# Designing a minibinder for an acylphosphatase-like domain

The binder covers a patch of helix, strand and loop where aromatic side chains lie beside charged ones and exposed backbone. This surface belongs to an acylphosphatase-like domain-containing protein from unclassified Bacteroidota. All structures and binding effects here come from computation, not experiment.

Target sequence: MKKHLNIYIEGELNNTDFNFYSQTGAYKFDIHAVYKNGDSVHVDLEAEGNEEDLNSYVEYLKTGPLRKHINLFRVEEDKFIGIDGFMSLKVHKDEFTFKQKVQNLFKKKLSK

Starting binder, 64 residues: PKTRHEIIADRFAEIMAGIGYELQLVLNEVRDDDEYSDEQKQAAEEARKAFHRDTRKTYKLLKQ

The predicted pose of the binder on its target:
């Protein structure tokens, strides 16, 4: 019933919102996942859910707004391991991105 | 075509994905830092799981 897919994506995705896009999809299709390696050319996803939801998630990833950046998209089935939630294993870059966002709040713009 | 409820649910999921991404950065630091106790690391994992569980539940309810 629950399945595990290893999803291997090659393309220039790290300079984009692909991690964010992937996590949004996980909520929409009830997918539990580990998002690995946010570098600019490779993204590896381990995704778990029922087969119908996984098929929808794969299509969602393939056909999204970043599809022009995807050069290769490969999926293979693997053993179910019980992923719970959505985890990103690649930490932020060596810059403090969260702190940068907070520092911009000191300058306060319209909160629209 | 999306219904109004689906539009709102999708906007909620996008917001929560952004928050969840930032949360993961902090929680990964706890997981990977040997100066945190097992109890502290377990609390961080429970928080991560609860955040995603509640987000999925809310998304499903808003989409109806």

Initially, the binder's first helix lies against target F20, Q23, Y27 and M87. Its second meets target Y27, K28, D30, H32 and the stretch from D84 to M87. Each trial alters the running best, at first the starting binder, and is compared with it.

## 1. Q24N, H52W and D54N

Together, these binder replacements are expected to enhance affinity, and all enter the running best. In the second helix, W52 gives up histidine's hydrogen bonds to target Y27 and the F86 backbone, but its larger ring reaches D30 and H32 as well as Y27, G85 and F86. In the first helix, N24 only grazes target M87, where glutamine rested. Position 54 has no steady contact either way.

Binder R56 trades packing against target Y27 for hydrogen bonds to the Y27 and K28 backbone, while binder K60 loses its salt bridge to D30. Tryptophan's broader coverage may help, but no replacement is isolated.

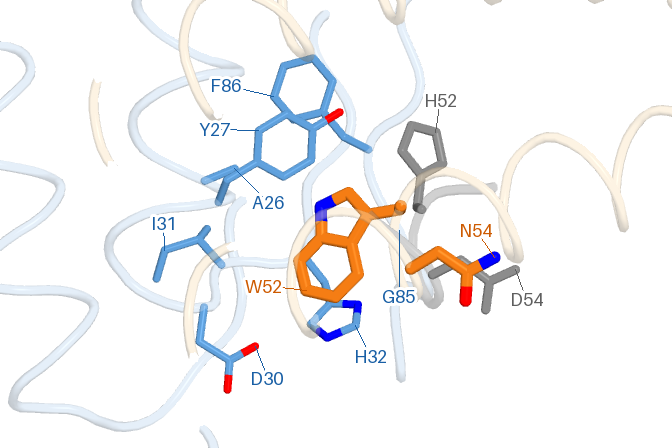
H52W and D54N with target Y27, D30, H32 and F86; old side chains are gray, new ones orange and target residues blue. These views use one predicted model apiece and draw its polar contacts as dashes; the text follows the consensus of the predictions, so the two can differ.

## 2. A13F

A13F, in the binder's first helix, is predicted to weaken binding sharply and is discarded. Alanine sits against target Y27, whereas the phenylalanine variant cannot be placed reliably. There is probably too little room for a second ring.

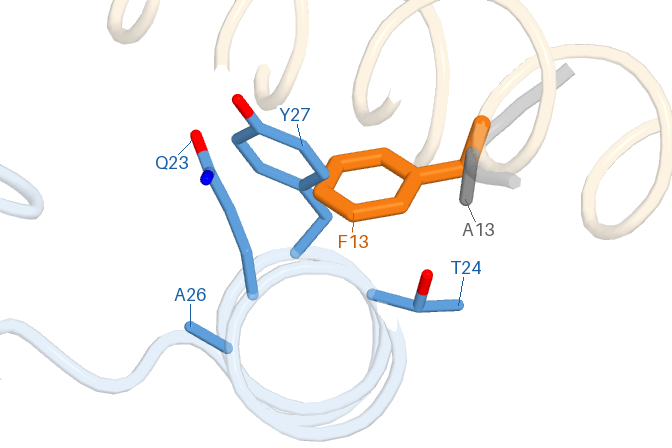
A13F, laid onto the earlier design's pose, with target Q23, T24, A26 and Y27.

## 3. R56K

Replacing binder R56 with lysine is expected to reduce affinity, so arginine stays. Lysine retains the packing and salt bridge with target D30 but loses the hydrogen bonds to the Y27 and K28 backbone. Charge alone seems insufficient: arginine's branched tip can serve several acceptors at once.

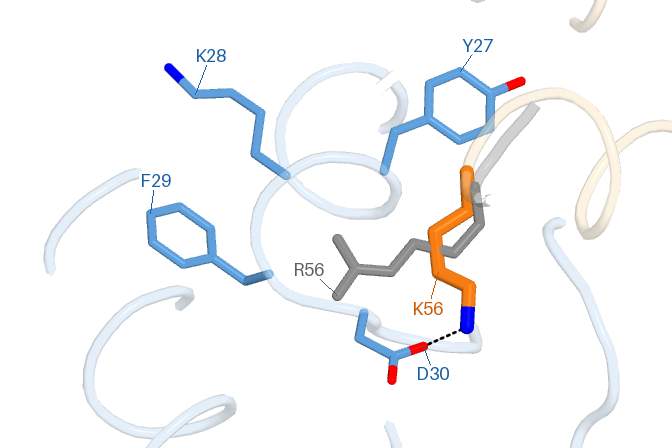
R56K with target Y27, K28, F29 and D30.

## 4. A17V

With A17V in the binder's first helix, binding is predicted to weaken greatly, and the running best stands. Alanine nestles among target F20, Q23 and T24. Valine yields no trustworthy arrangement of the complex, perhaps because its two extra methyl groups crowd this spot.

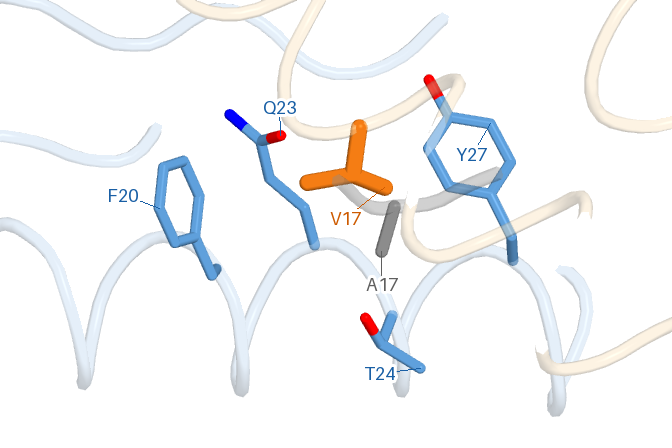
A17V with target F20, Q23, T24 and Y27.

## 5. Y59T

The binder replacement Y59T is expected to reduce affinity substantially and is dropped. Tyrosine, in the second helix, lies against target K28, and an aromatic face suits lysine's long chain. Threonine may be too short to substitute, though the variant's placement is too uncertain to tell.

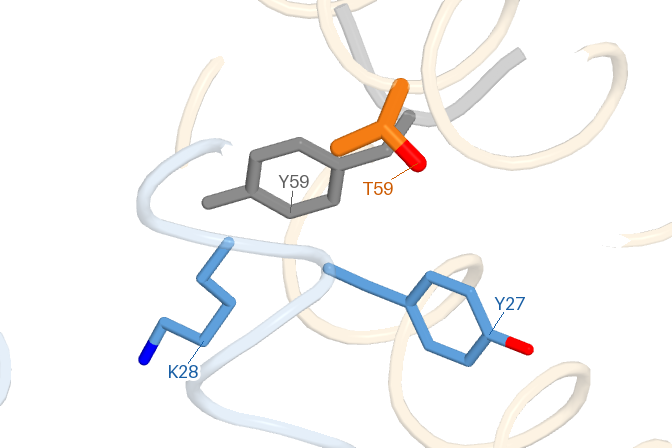
Y59T with target Y27 and K28.

## 6. A17M

Methionine in place of binder A17 is predicted to weaken binding severely, so alanine remains. As with valine, no dependable binding geometry emerges. Methionine is flexible and favors helices, which suggests that the difficulty beside target F20, Q23 and T24 is bulk itself.

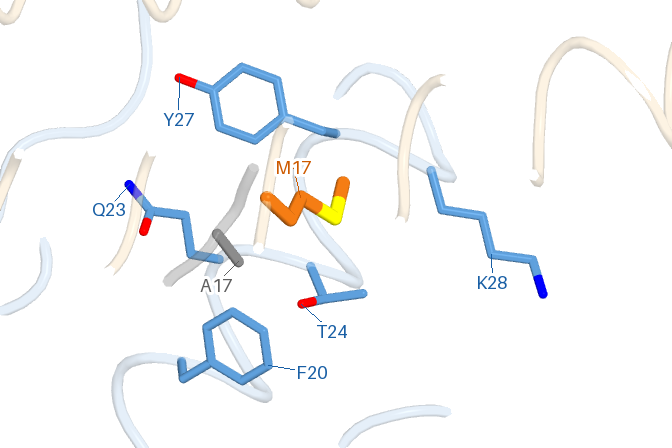
A17M with target F20, Q23, T24, Y27 and K28.

## 7. G18P

G18P is expected to enhance affinity and joins the running best. Glycine, in the binder's first helix, hardly reaches target F20, while proline presses its nonpolar ring against that aromatic side chain. Proline usually strains a helix, but here the added contact appears to outweigh any cost.

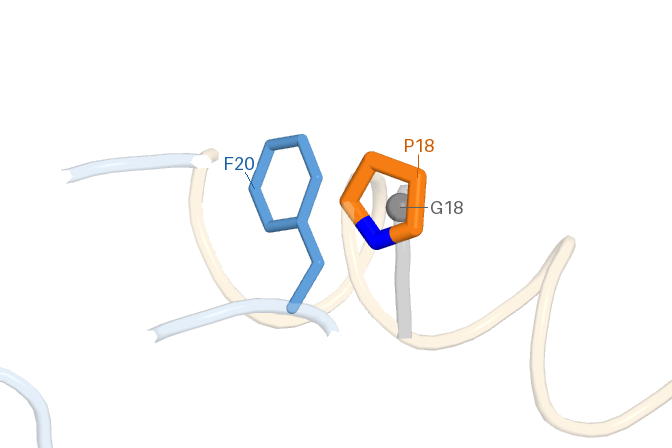
G18P with target F20.

## 8. R53H

Binding is predicted to strengthen with R53H in the binder's second helix, and it is carried forward. Arginine has no lasting target contact, whereas histidine hydrogen-bonds to target D84. The shorter side chain may hold its donor nearer the carboxylate. Binder N24 also gains packing against target S88.

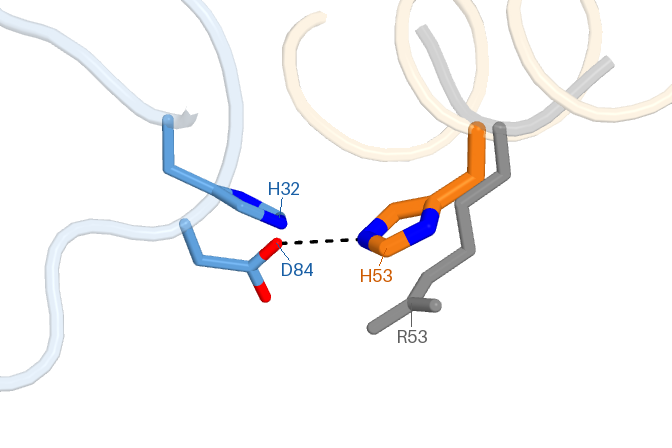
R53H with target H32 and D84.

## 9. N24Q

N24Q restores the binder's original glutamine and is expected to enhance affinity, giving a new running best. By now, asparagine hydrogen-bonds to the target backbone at F86 and S88 and rests against M87 and S88. Glutamine keeps the F86 backbone bond, hydrogen-bonds to target Q23 and S88, and lies against F86 and S88.

The extra methylene apparently lets the amide bridge the target's helix and strand, although binder A17 loses a backbone hydrogen bond to Q23. Q24N may therefore not have contributed to the first trial's gain.

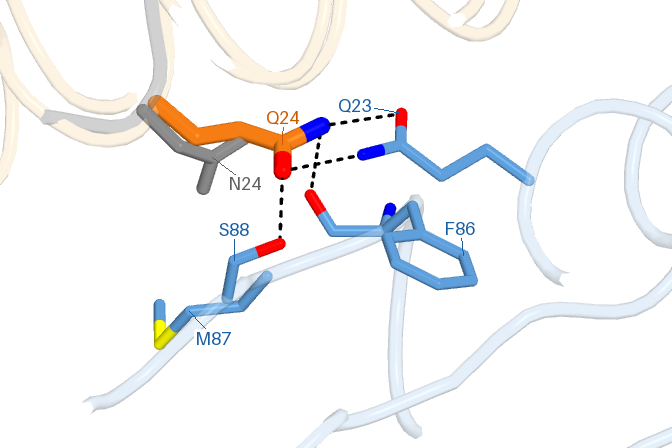
N24Q with target Q23, F86, M87 and S88.

## 10. R31L, R56K and Y59N

These three binder replacements are predicted to weaken binding greatly, and none is kept. In the first helix, R31 only brushes target M87 and L89, and leucine makes no steady contact. K56 again lacks arginine's backbone hydrogen bonds, N59 merely skims target Y27 and K28, and binder W52 loses contact with D30. Earlier trials make positions 56 and 59 plausible causes, but their shares cannot be separated.

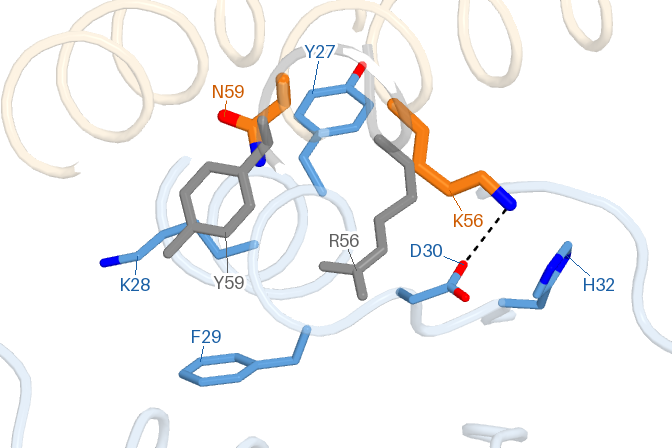
R56K and Y59N with target Y27, K28, F29, D30 and H32.

## 11. P18G

Returning binder P18 to glycine is expected to reduce affinity, so proline stays. Contact with target F20 becomes faint again, and the packing that binder A17 gains against T24 evidently does not compensate. This supports the value of proline's contact with F20.

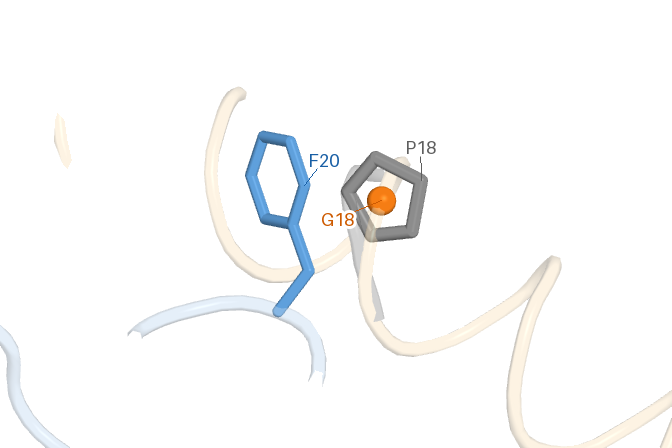
P18G with target F20.

## 12. R56K

On the current running best, R56K is predicted to weaken binding sharply and is set aside. Lysine again keeps the salt bridge to target D30 and forfeits the backbone bonds to Y27 and K28. The contacts do not explain why the penalty exceeds that in trial 3.

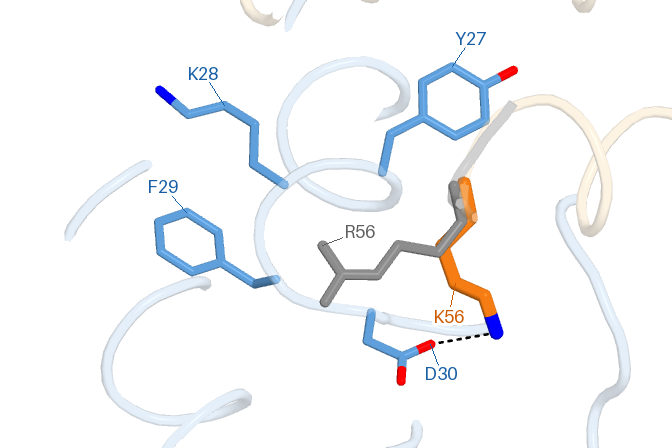
R56K with target Y27, K28, F29 and D30.

## 13. R48Q, H53Y and R56P

A large reduction in affinity is expected from these replacements in the binder's second helix, and all are discarded. In the running best, R48 bonds to the target D84 backbone and lies against M87, H53 bonds to D84, and R56 engages Y27, K28 and D30. The variant cannot be positioned with confidence. Proline cannot supply arginine's bonds and may bend the helix, but its effect is not isolated.

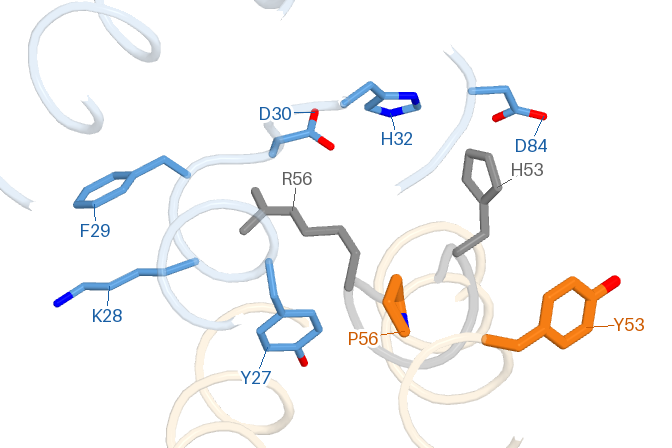
R56P and H53Y with target Y27, K28, F29, D30, H32 and D84.

## 14. P18L, W52Y and H53S

This trio of binder replacements is predicted to weaken binding considerably, leaving the running best unchanged. L18 still meets target F20. Y52 loses tryptophan's contact with target D30 but adds packing and backbone hydrogen bonds at A26 and I31. S53 loses the bond to D84.

Elsewhere, binder Y21 shifts from target S88 toward V91 and H92, and binder Q24 loses its bond to Q23 and its packing against F86. The new contacts apparently cannot repay these losses, though no single replacement can be blamed.

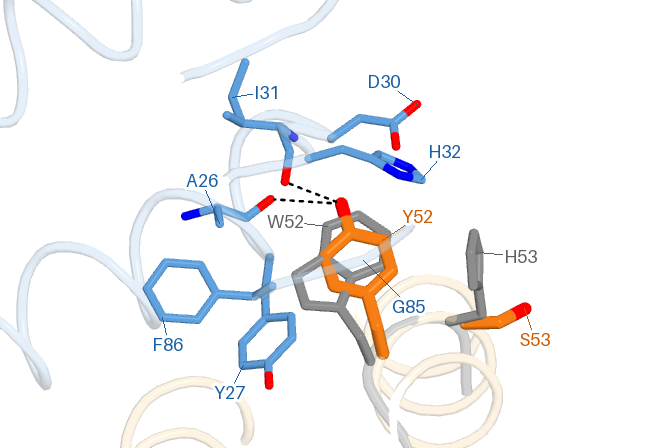
W52Y and H53S, with the old binder laid onto the new pose, beside target A26, Y27, D30, I31, H32, G85 and F86.

## 15. A17V

Tried on the current running best, A17V is expected to reduce affinity greatly and is not retained. This time the complex can be modelled, and valine touches target Y27 as well as F20 and Q23. Despite a few other new contacts, binder W52 loses target D30 and H32, and binder R56 loses its bond to the Y27 backbone. Extra bulk in the first helix seems to unseat the second.

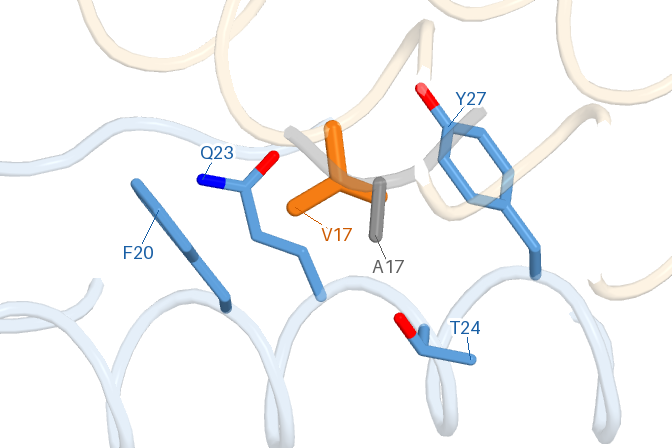
A17V with target F20, Q23, T24 and Y27.

## 16. Q24K

Lysine in place of binder Q24 is predicted to weaken binding markedly, so glutamine is kept. Lysine still bonds to target Q23 and the F86 backbone and gains contact with M87, but loses both its hydrogen bond and its packing at S88. An amide can donate and accept hydrogen bonds, while lysine only donates and brings a charge that may be costly to bury.

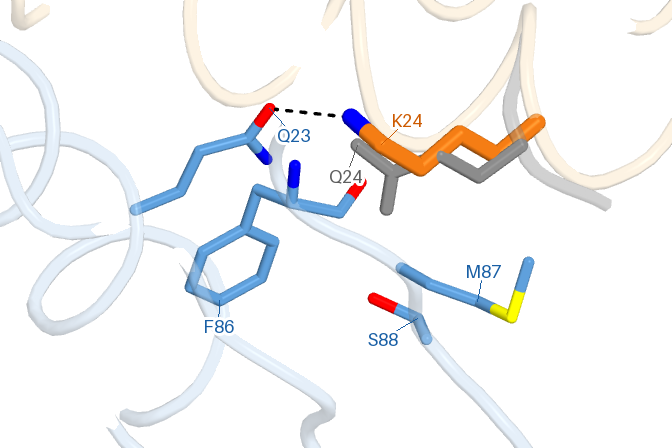
Q24K with target Q23, F86, M87 and S88.

## What this target wants from a binder

The best design overall comes from trial 9 and differs from the start by G18P, H52W, R53H and D54N. Its interface is modelled with confidence, and it is predicted to bind far more strongly than the starting binder.

Final binder: PKTRHEIIADRFAEIMAPIGYELQLVLNEVRDDDEYSDEQKQAAEEARKAFWHNTRKTYKLLKQ

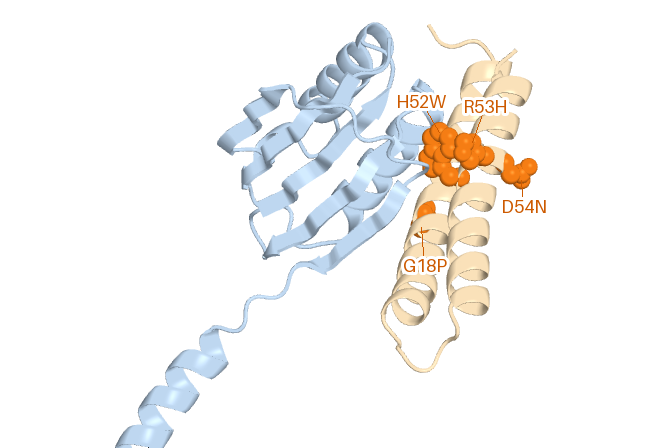
The whole final complex, with the target pale blue, the binder pale orange and side chains that differ from the start as orange spheres.

In the binder's first helix, the predictions favor small alanines at 13 and 17 against the target helix, proline at 18 against F20, and glutamine at 24 linking Q23, F86 and S88. In its second helix, they favor histidine at 53 for target D84, arginine at 56 for D30 and the nearby backbone, and tyrosine at 59 against K28. Tryptophan at 52 spans target Y27, D30, H32, G85 and F86, though it was never tested alone.

The predictions argue against bulk at binder positions 13 and 17, glycine at 18, lysine at 24 or 56, and short polar side chains at 59.